# Designing a minibinder for SsrA-binding protein

The target was bacterial SsrA-binding protein.

Target sequence: MKIIAKNRKAYFNYEILERYEAGIVLTGSEIKSIRSGNVSIQDSYISFEKNEAYIINMNINNYQFSTSYQVDALRKRKLLLNRREILKLQQEKKTKGLIIIPLSLYLTLKGKAKLEIALARPKKLHDKREAIKSRDLKRQIKENY

Starting binder: NREVERHEREIAELKRGKRRAKRIYQAKRAKLNRRQAAAGRRGGRSGEEEVDRIFDKIFALREEYEDVEIDFDFLIAEEKFALAEARAQ

Modelled complex:
Amino acid sequence: MKIIAKNRKAYFNYEILERYEAGIVLTGSEIKSIRSGNVSIQDSYISFEKNEAYIINMNINNYQFSTSYQVDALRKRKLLLNRREILKLQQEKKTKGLIIIPLSLYLTLKGKAKLEIALARPKKLHDKREAIKSRDLKRQIKENY
Amino acid sequence: NREVERHEREIAELKRGKRRAKRIYQAKRAKLNRRQAAAGRRGGRSGEEEVDRIFDKIFALREEYEDVEIDFDFLIAEEKFALAEARAQ
Repeated sequence: MKIIAKNRKAYFNYEILERYEAGIVLTGSEIKSIRSGNVSIQDSYISFEKNEAYIINMNINNYQFSTSYQVDALRKRKLLLNRREILKLQQEKKTKGLIIIPLSLYLTLKGKAKLEIALARPKKLHDKREAIKSRDLKRQIKENY
Repeated sequence: NREVERHEREIAELKRGKRRAKRIYQAKRAKLNRRQAAAGRRGGRSGEEEVDRIFDKIFALREEYEDVEIDFDFLIAEEKFALAEARAQ
């Protein structure tokens, strides 16, 4: 198993309630881009359409030398979850106002791309302050100003 | 109101710093991407090993940048809260 991308901002911005593993329907060129690390998930989210789950705003940069036809880097991509998971996540989003976000993208030992997604609740500002206290803010201020 | 103007200037300064951090990250990332692509084109065991080494550098670079981005976003949010309080006075 190899982690390709992490969504570090998710842990700062959200309380993670439940985690799920999802497959992703990808083209061959997208798989190649993912293997080289040319993917971003930090601004992505999961939506539902006609009882199917999709990841939105997942940026997979086109593999170089695509000459005659290019896949949209931000096209929505279908996620592979079992029916029970889709129904539960859809219901939790609708009834509790929760959101569903990606936490990580990884390759299995067989080379399949998988996504860890989470049911999440936005954090309040005071909760974010507590997380920041565990960091060396003084050192950071000196380095950035 | 002096206090309001001070908070507005601080927010602008923080946003400029955030943009500068992003540009620095993007420049470093682009250099690593070019090196990785060149190693991939060479191929073979040596090229594949270099692709993997550069992947690790890209991964670490992204983690560093995301921490910086988080801290800027937090400082901006704190300043915006203080600005809102100042405007209410």

The structures and outcomes described here are predictions from a structural model and have not been verified by measurement.

## The two helices and the basic surface

The first variant, L14M+E63Q, was predicted to weaken binding relative to the starting design, which remained the template for further replacements. On the binder's second helix, Q63 still lay against target R8 but lacked glutamate's salt bridge, a likely cost. Position 14 made no lasting contact either way.

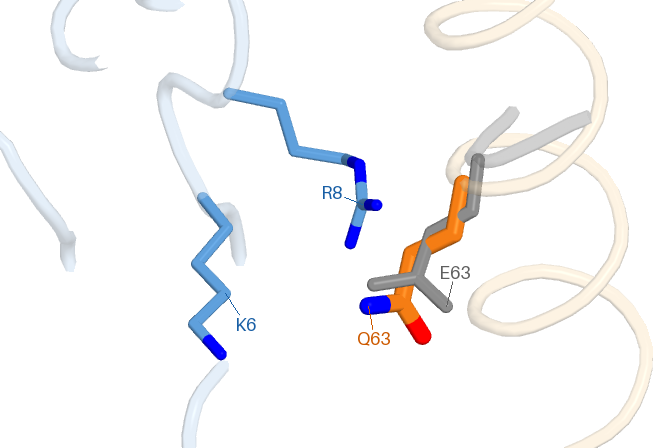
E63Q near target K6 and R8, with the old side chain gray, the new one orange and target residues blue. Each close-up shows one of several predicted models, with close polar atoms joined by dashes; the text follows the consensus of the predictions, so the two can differ.

R62Q+A77G left predicted binding essentially unchanged and was not kept. Binder R62 had only grazed target V39 and S40, and A77 had grazed target L125, so there was apparently little to lose.

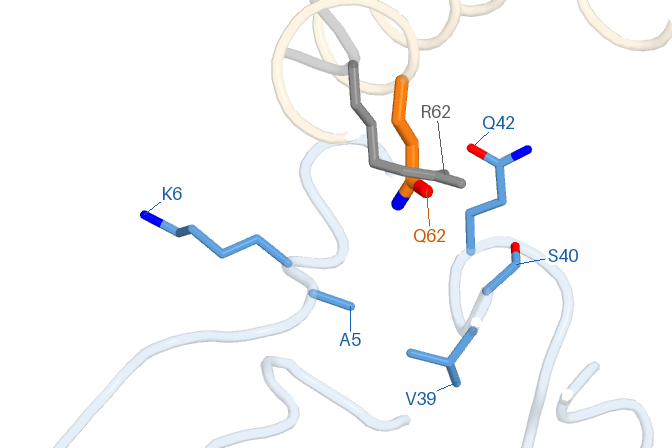
R62Q beside target A5, K6, V39, S40 and Q42.

With N33T+E69H, predicted binding was weaker. T33, on the first helix, gained contact with target Y63, but the mostly neutral H69 gave up the salt bridge to target K9, probably the greater change.

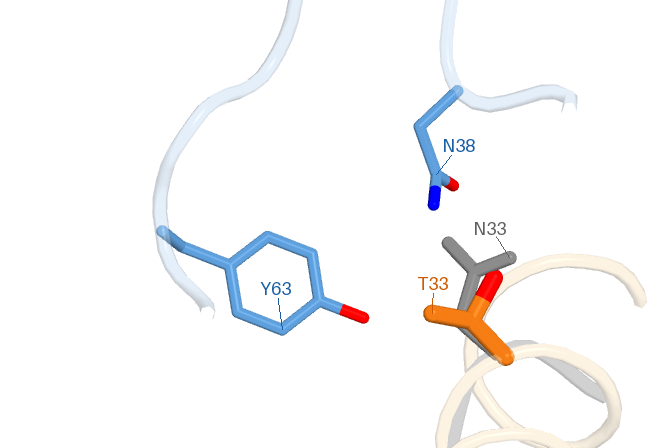
N33T with target N38 and Y63.

Q36P+E78Q was expected to hurt greatly, and the complex could not be modelled reliably. Binder Q36 had hydrogen-bonded to the backbone of target S36, and E78 had paired with target R129. Proline can distort a helix and glutamine lacks a charge, so either might have contributed.

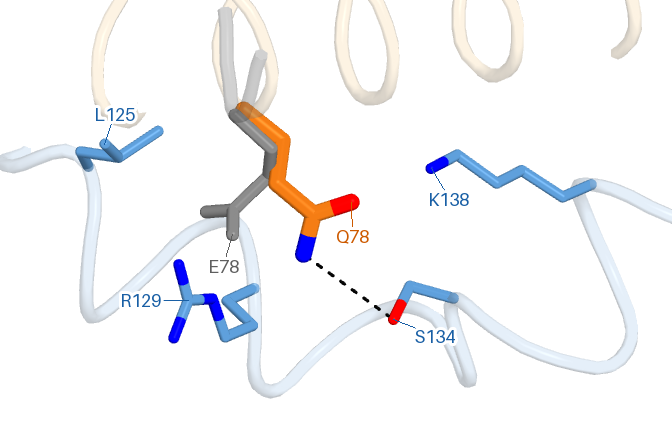
E78Q near target L125, R129, S134 and K138.

L75Y+E78D made little predicted difference and was set aside. The shorter D78 preserved the salt bridge to target R129. Y75 reached target I132 and K138 and hydrogen-bonded to the S134 backbone, yet these additions brought no evident benefit.

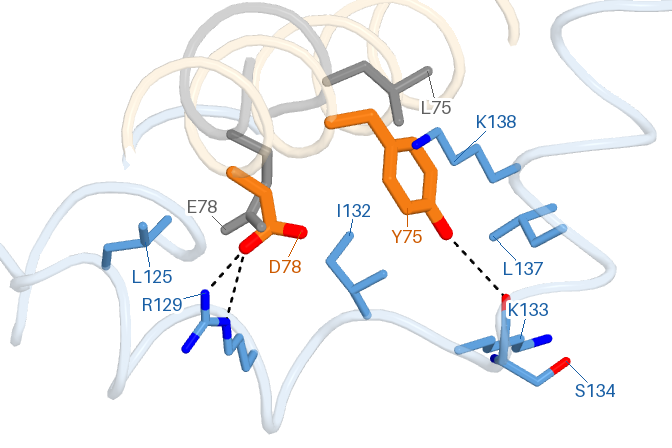
L75Y+E78D among target L125, R129, I132, S134, L137 and K138.

## The target's first strand and the R129 region

F55K+D71E was predicted to weaken binding, and the binder's placement became uncertain. Its F55 had covered target K2, I4, S36 and G37, where lysine would plausibly be repelled by K2. D71 had only brushed target I132.

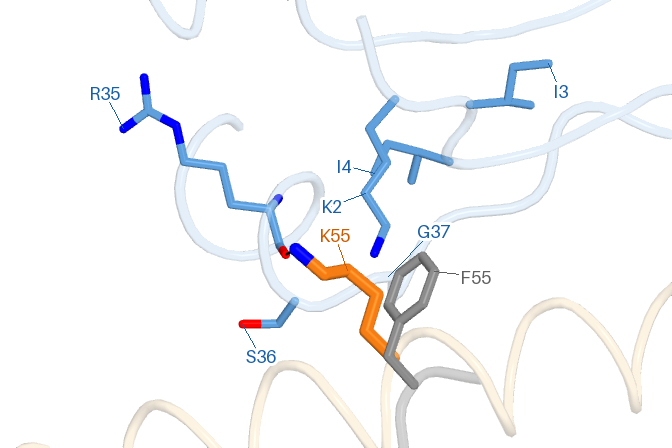
F55K facing target K2, I3, I4, R35, S36 and G37.

V68I+F81Q strengthened predicted binding and became the template. Neither original residue had made a steady contact. The slightly larger I68 now reached the ring of target Y145, while Q81 rested on target L125 and accepted a hydrogen bond from R129. Either gain could have been responsible.

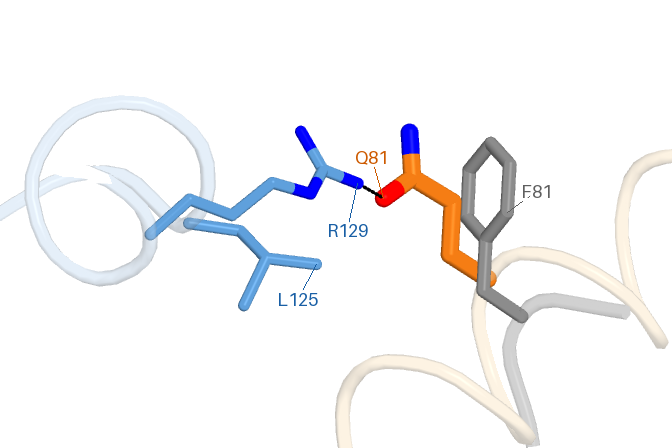
F81Q beside target L125 and R129.

Predicted binding was stronger again with G40D+F55A, which was carried forward. On the first helix, D40 formed a salt bridge with target K32 and touched Y63, where glycine had offered nothing. A55 retained only the contact with target S36, but neighboring binder D56 now paired with target K2. The added charge pairs may have outweighed the lost aromatic packing.

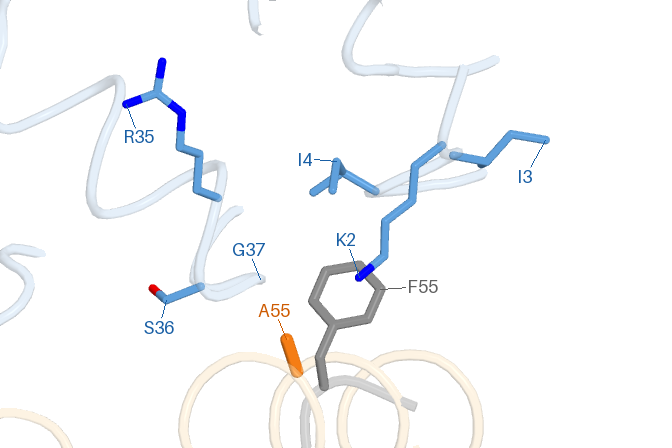
F55A with target K2, I3, I4, R35, S36 and G37.

A55Q+E79D was expected to hurt severely and yielded no dependable arrangement of the complex. A long polar side chain may have fitted poorly where A55 met target S36, and shortening E79 may have strained its salt bridge to target K138.

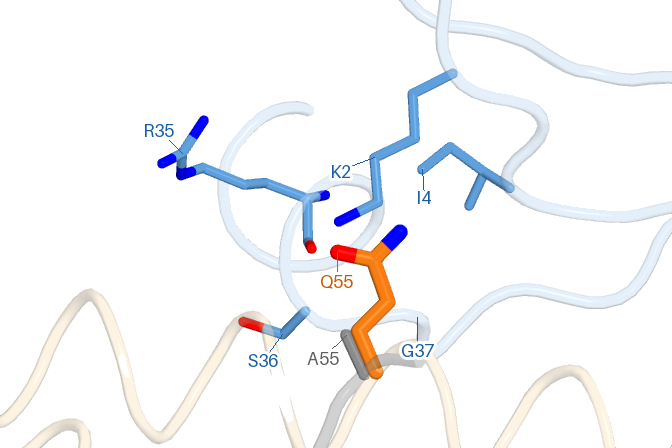
A55Q near target K2, I4, R35, S36 and G37.

## Around target I4 and R8

I58D+E63R made predicted binding much weaker, again without a trustworthy structure. Arginine at 63 would face target R8 with a like charge, in place of a salt bridge. The aspartate also put a charge where I58 had skimmed target S36 and G37.

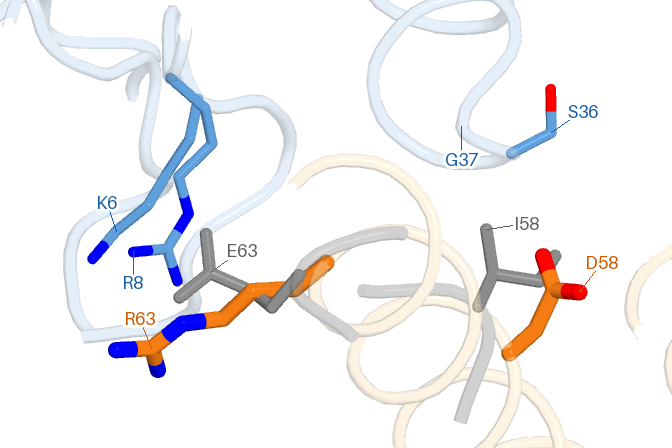
I58D+E63R with target K6, R8, S36 and G37.

R20I+F59K was predicted to be roughly neutral and was not adopted. I20 lost the hydrogen bond to target Y145, and K59 gave up most of the packing along target I3 to K6. New hydrogen bonds from binder R62 to the backbones of target I4 and G37 may have compensated.

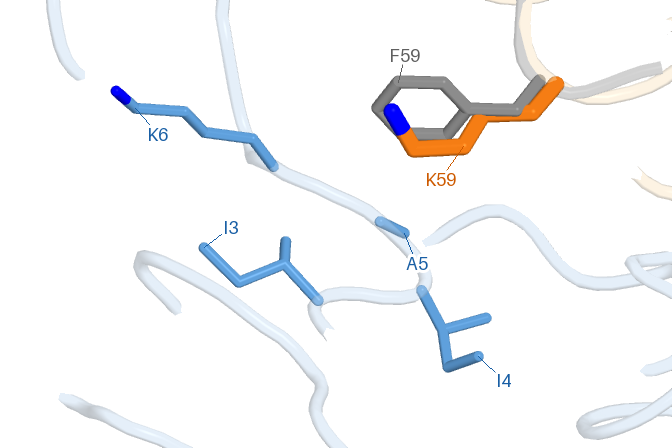
F59K alongside target I3, I4, A5 and K6.

E66Q+D71N was predicted to strengthen binding and became the template. E66 had hydrogen-bonded to the backbone of target R8; Q66 bonded to the backbones of both K6 and R8 and also met Q42. An amide can both donate and accept hydrogen bonds, which suits exposed backbone. N71 kept its contacts with target L137 and I141, hydrophobic neighbors that may prefer an uncharged partner. The two contributions could not be separated.

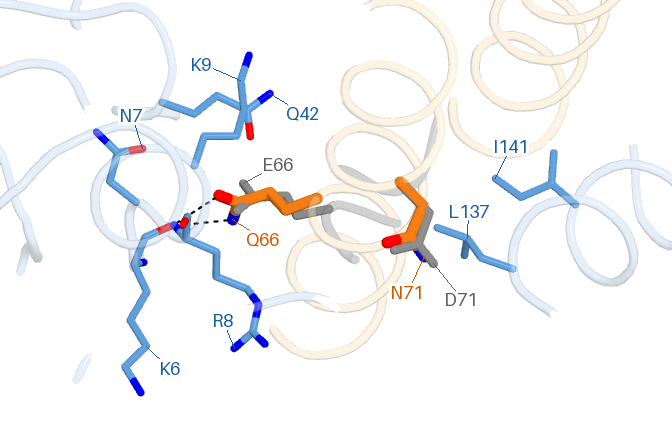
E66Q+D71N with target K6, R8, K9, Q42, L137 and I141.

## The target's C-terminal region and the S36 edge

Q36F+L75F sharply weakened predicted binding. Binder F36 touched target S36 but lost glutamine's hydrogen bonds to S36 and N38 and its contact with F65. F75 kept leucine's contacts and added target I132. Since tyrosine had been tolerated at 75 in an earlier template, position 36 was the likelier cause.

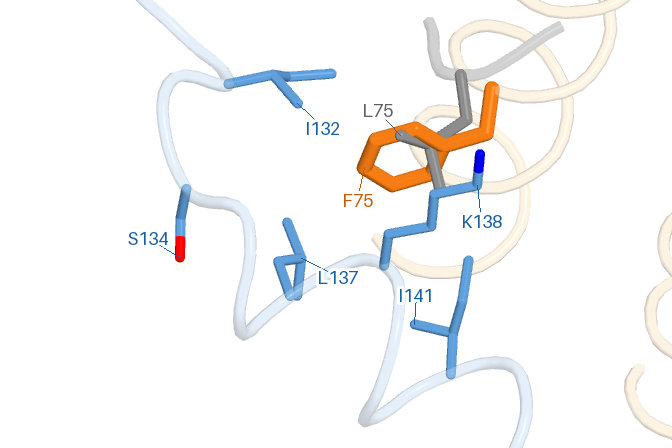
L75F among target I132, S134, L137, K138 and I141.

G17D+Q81I was expected to hurt. I81 still lay on target L125 but could not hydrogen-bond to R129. D17 made no steady contact, and the salt bridge from binder E10 to target K142 also disappeared.

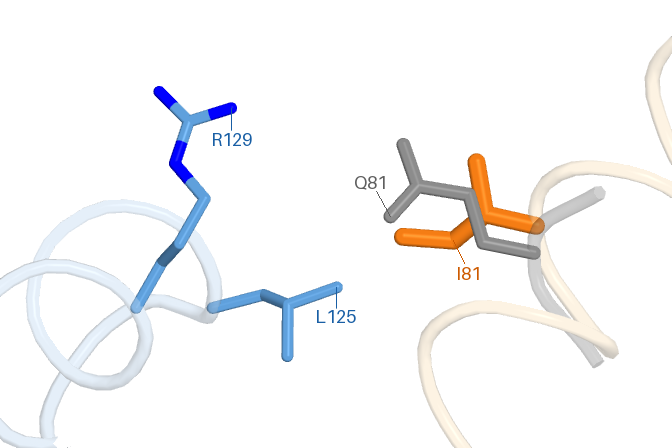
Q81I next to target L125 and R129.

For A21N+F59L, predicted binding was far weaker. The polar N21 largely lost alanine's packing against target Y145, while L59 kept target I3 and A5 but lost I4. The earlier tolerance of K59 pointed tentatively to position 21.

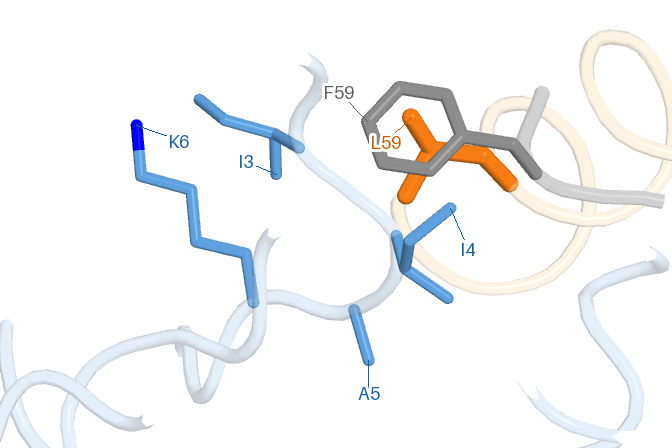
F59L against target I3, I4, A5 and K6.

## The R8 backbone and the F12 to I132 patch

A55Q+Q66W was predicted to weaken binding greatly, leaving the binder's position in doubt. Bulky tryptophan probably could not reproduce Q66's hydrogen bonds to the backbones of target K6 and R8. However, A55Q had already appeared in another strongly unfavorable variant and might have sufficed alone.

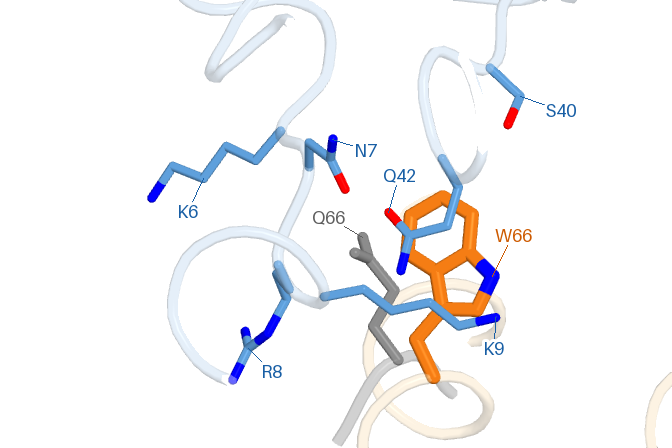
Q66W near target K6, N7, R8, K9, S40 and Q42.

N33V+E78Q had little effect on predicted binding and was not retained. Binder position 33 remained peripheral. Target R129 lost both its salt bridge with E78 and its hydrogen bond with Q81, although binder R62 gained a bond to the target I4 backbone. This tolerance suggested that proline had caused most of the damage in Q36P+E78Q.

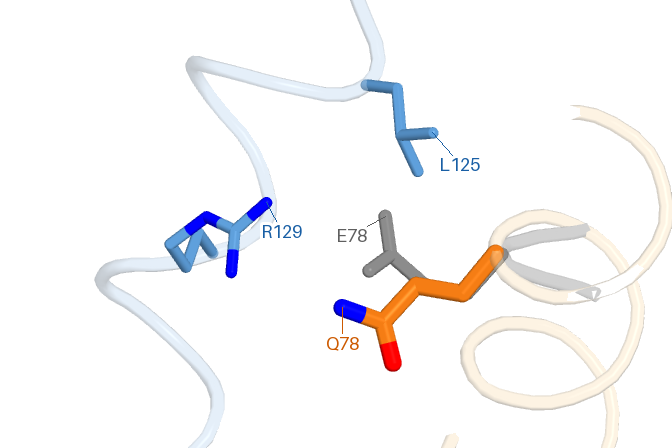
E78Q with target L125 and R129.

G17I+F74D was expected to hurt badly. Binder F74 had packed against target F12, L125, K128, R129 and I132, whereas D74 reached only F12 and I132. Despite the nearby positive charges, this patch apparently needed a broad nonpolar surface. I17 only grazed target K138 and I141, though its contribution was not isolated.

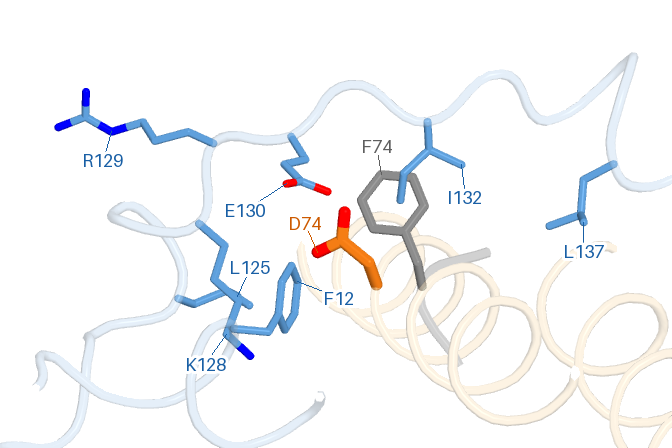
F74D among target F12, L125, K128, R129, E130, I132 and L137.

## What the target asks of a binder

The best design combined V68I+F81Q, G40D+F55A and E66Q+D71N. Its predicted binding was much stronger than the starting design's, and its interface was modelled with confidence.

Final binder: NREVERHEREIAELKRGKRRAKRIYQAKRAKLNRRQAAADRRGGRSGEEEVDRIADKIFALREEYQDIEINFDFLIAEEKQALAEARAQ

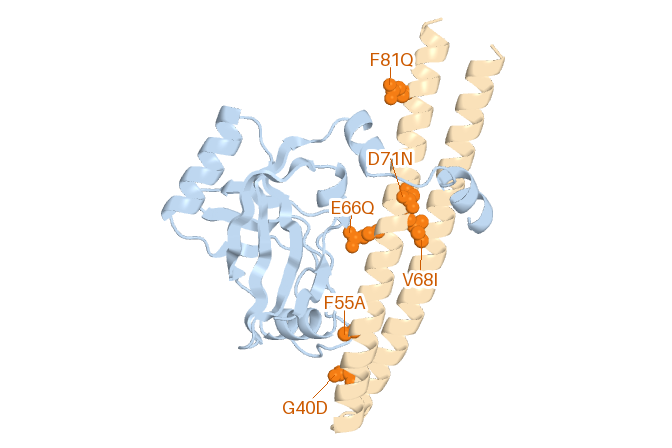
The final complex, with the target pale blue, the binder pale orange and side chains that differ from the start shown as orange spheres.

Because replacements came in pairs, preferences at single positions remain inferences. The predictions favored nonpolar packing by binder F74 on the patch around target F12 and I132, and by A21 and I68 on target Y145. They also favored acids facing basic residues: binder D40 with target K32, E63 with R8, and E69 with K9. Not every salt bridge mattered equally, since the one from E78 appeared dispensable.

Amides suited the polar sites, with binder Q36 at target S36 and N38, Q66 at the K6 and R8 backbone, and Q81 at R129. Binder position 55 accommodated alanine or phenylalanine, whereas every variant with lysine or glutamine there fared worse. The predictions also argued against proline or phenylalanine at binder position 36, a positive charge at 63, and a small charged side chain at 74.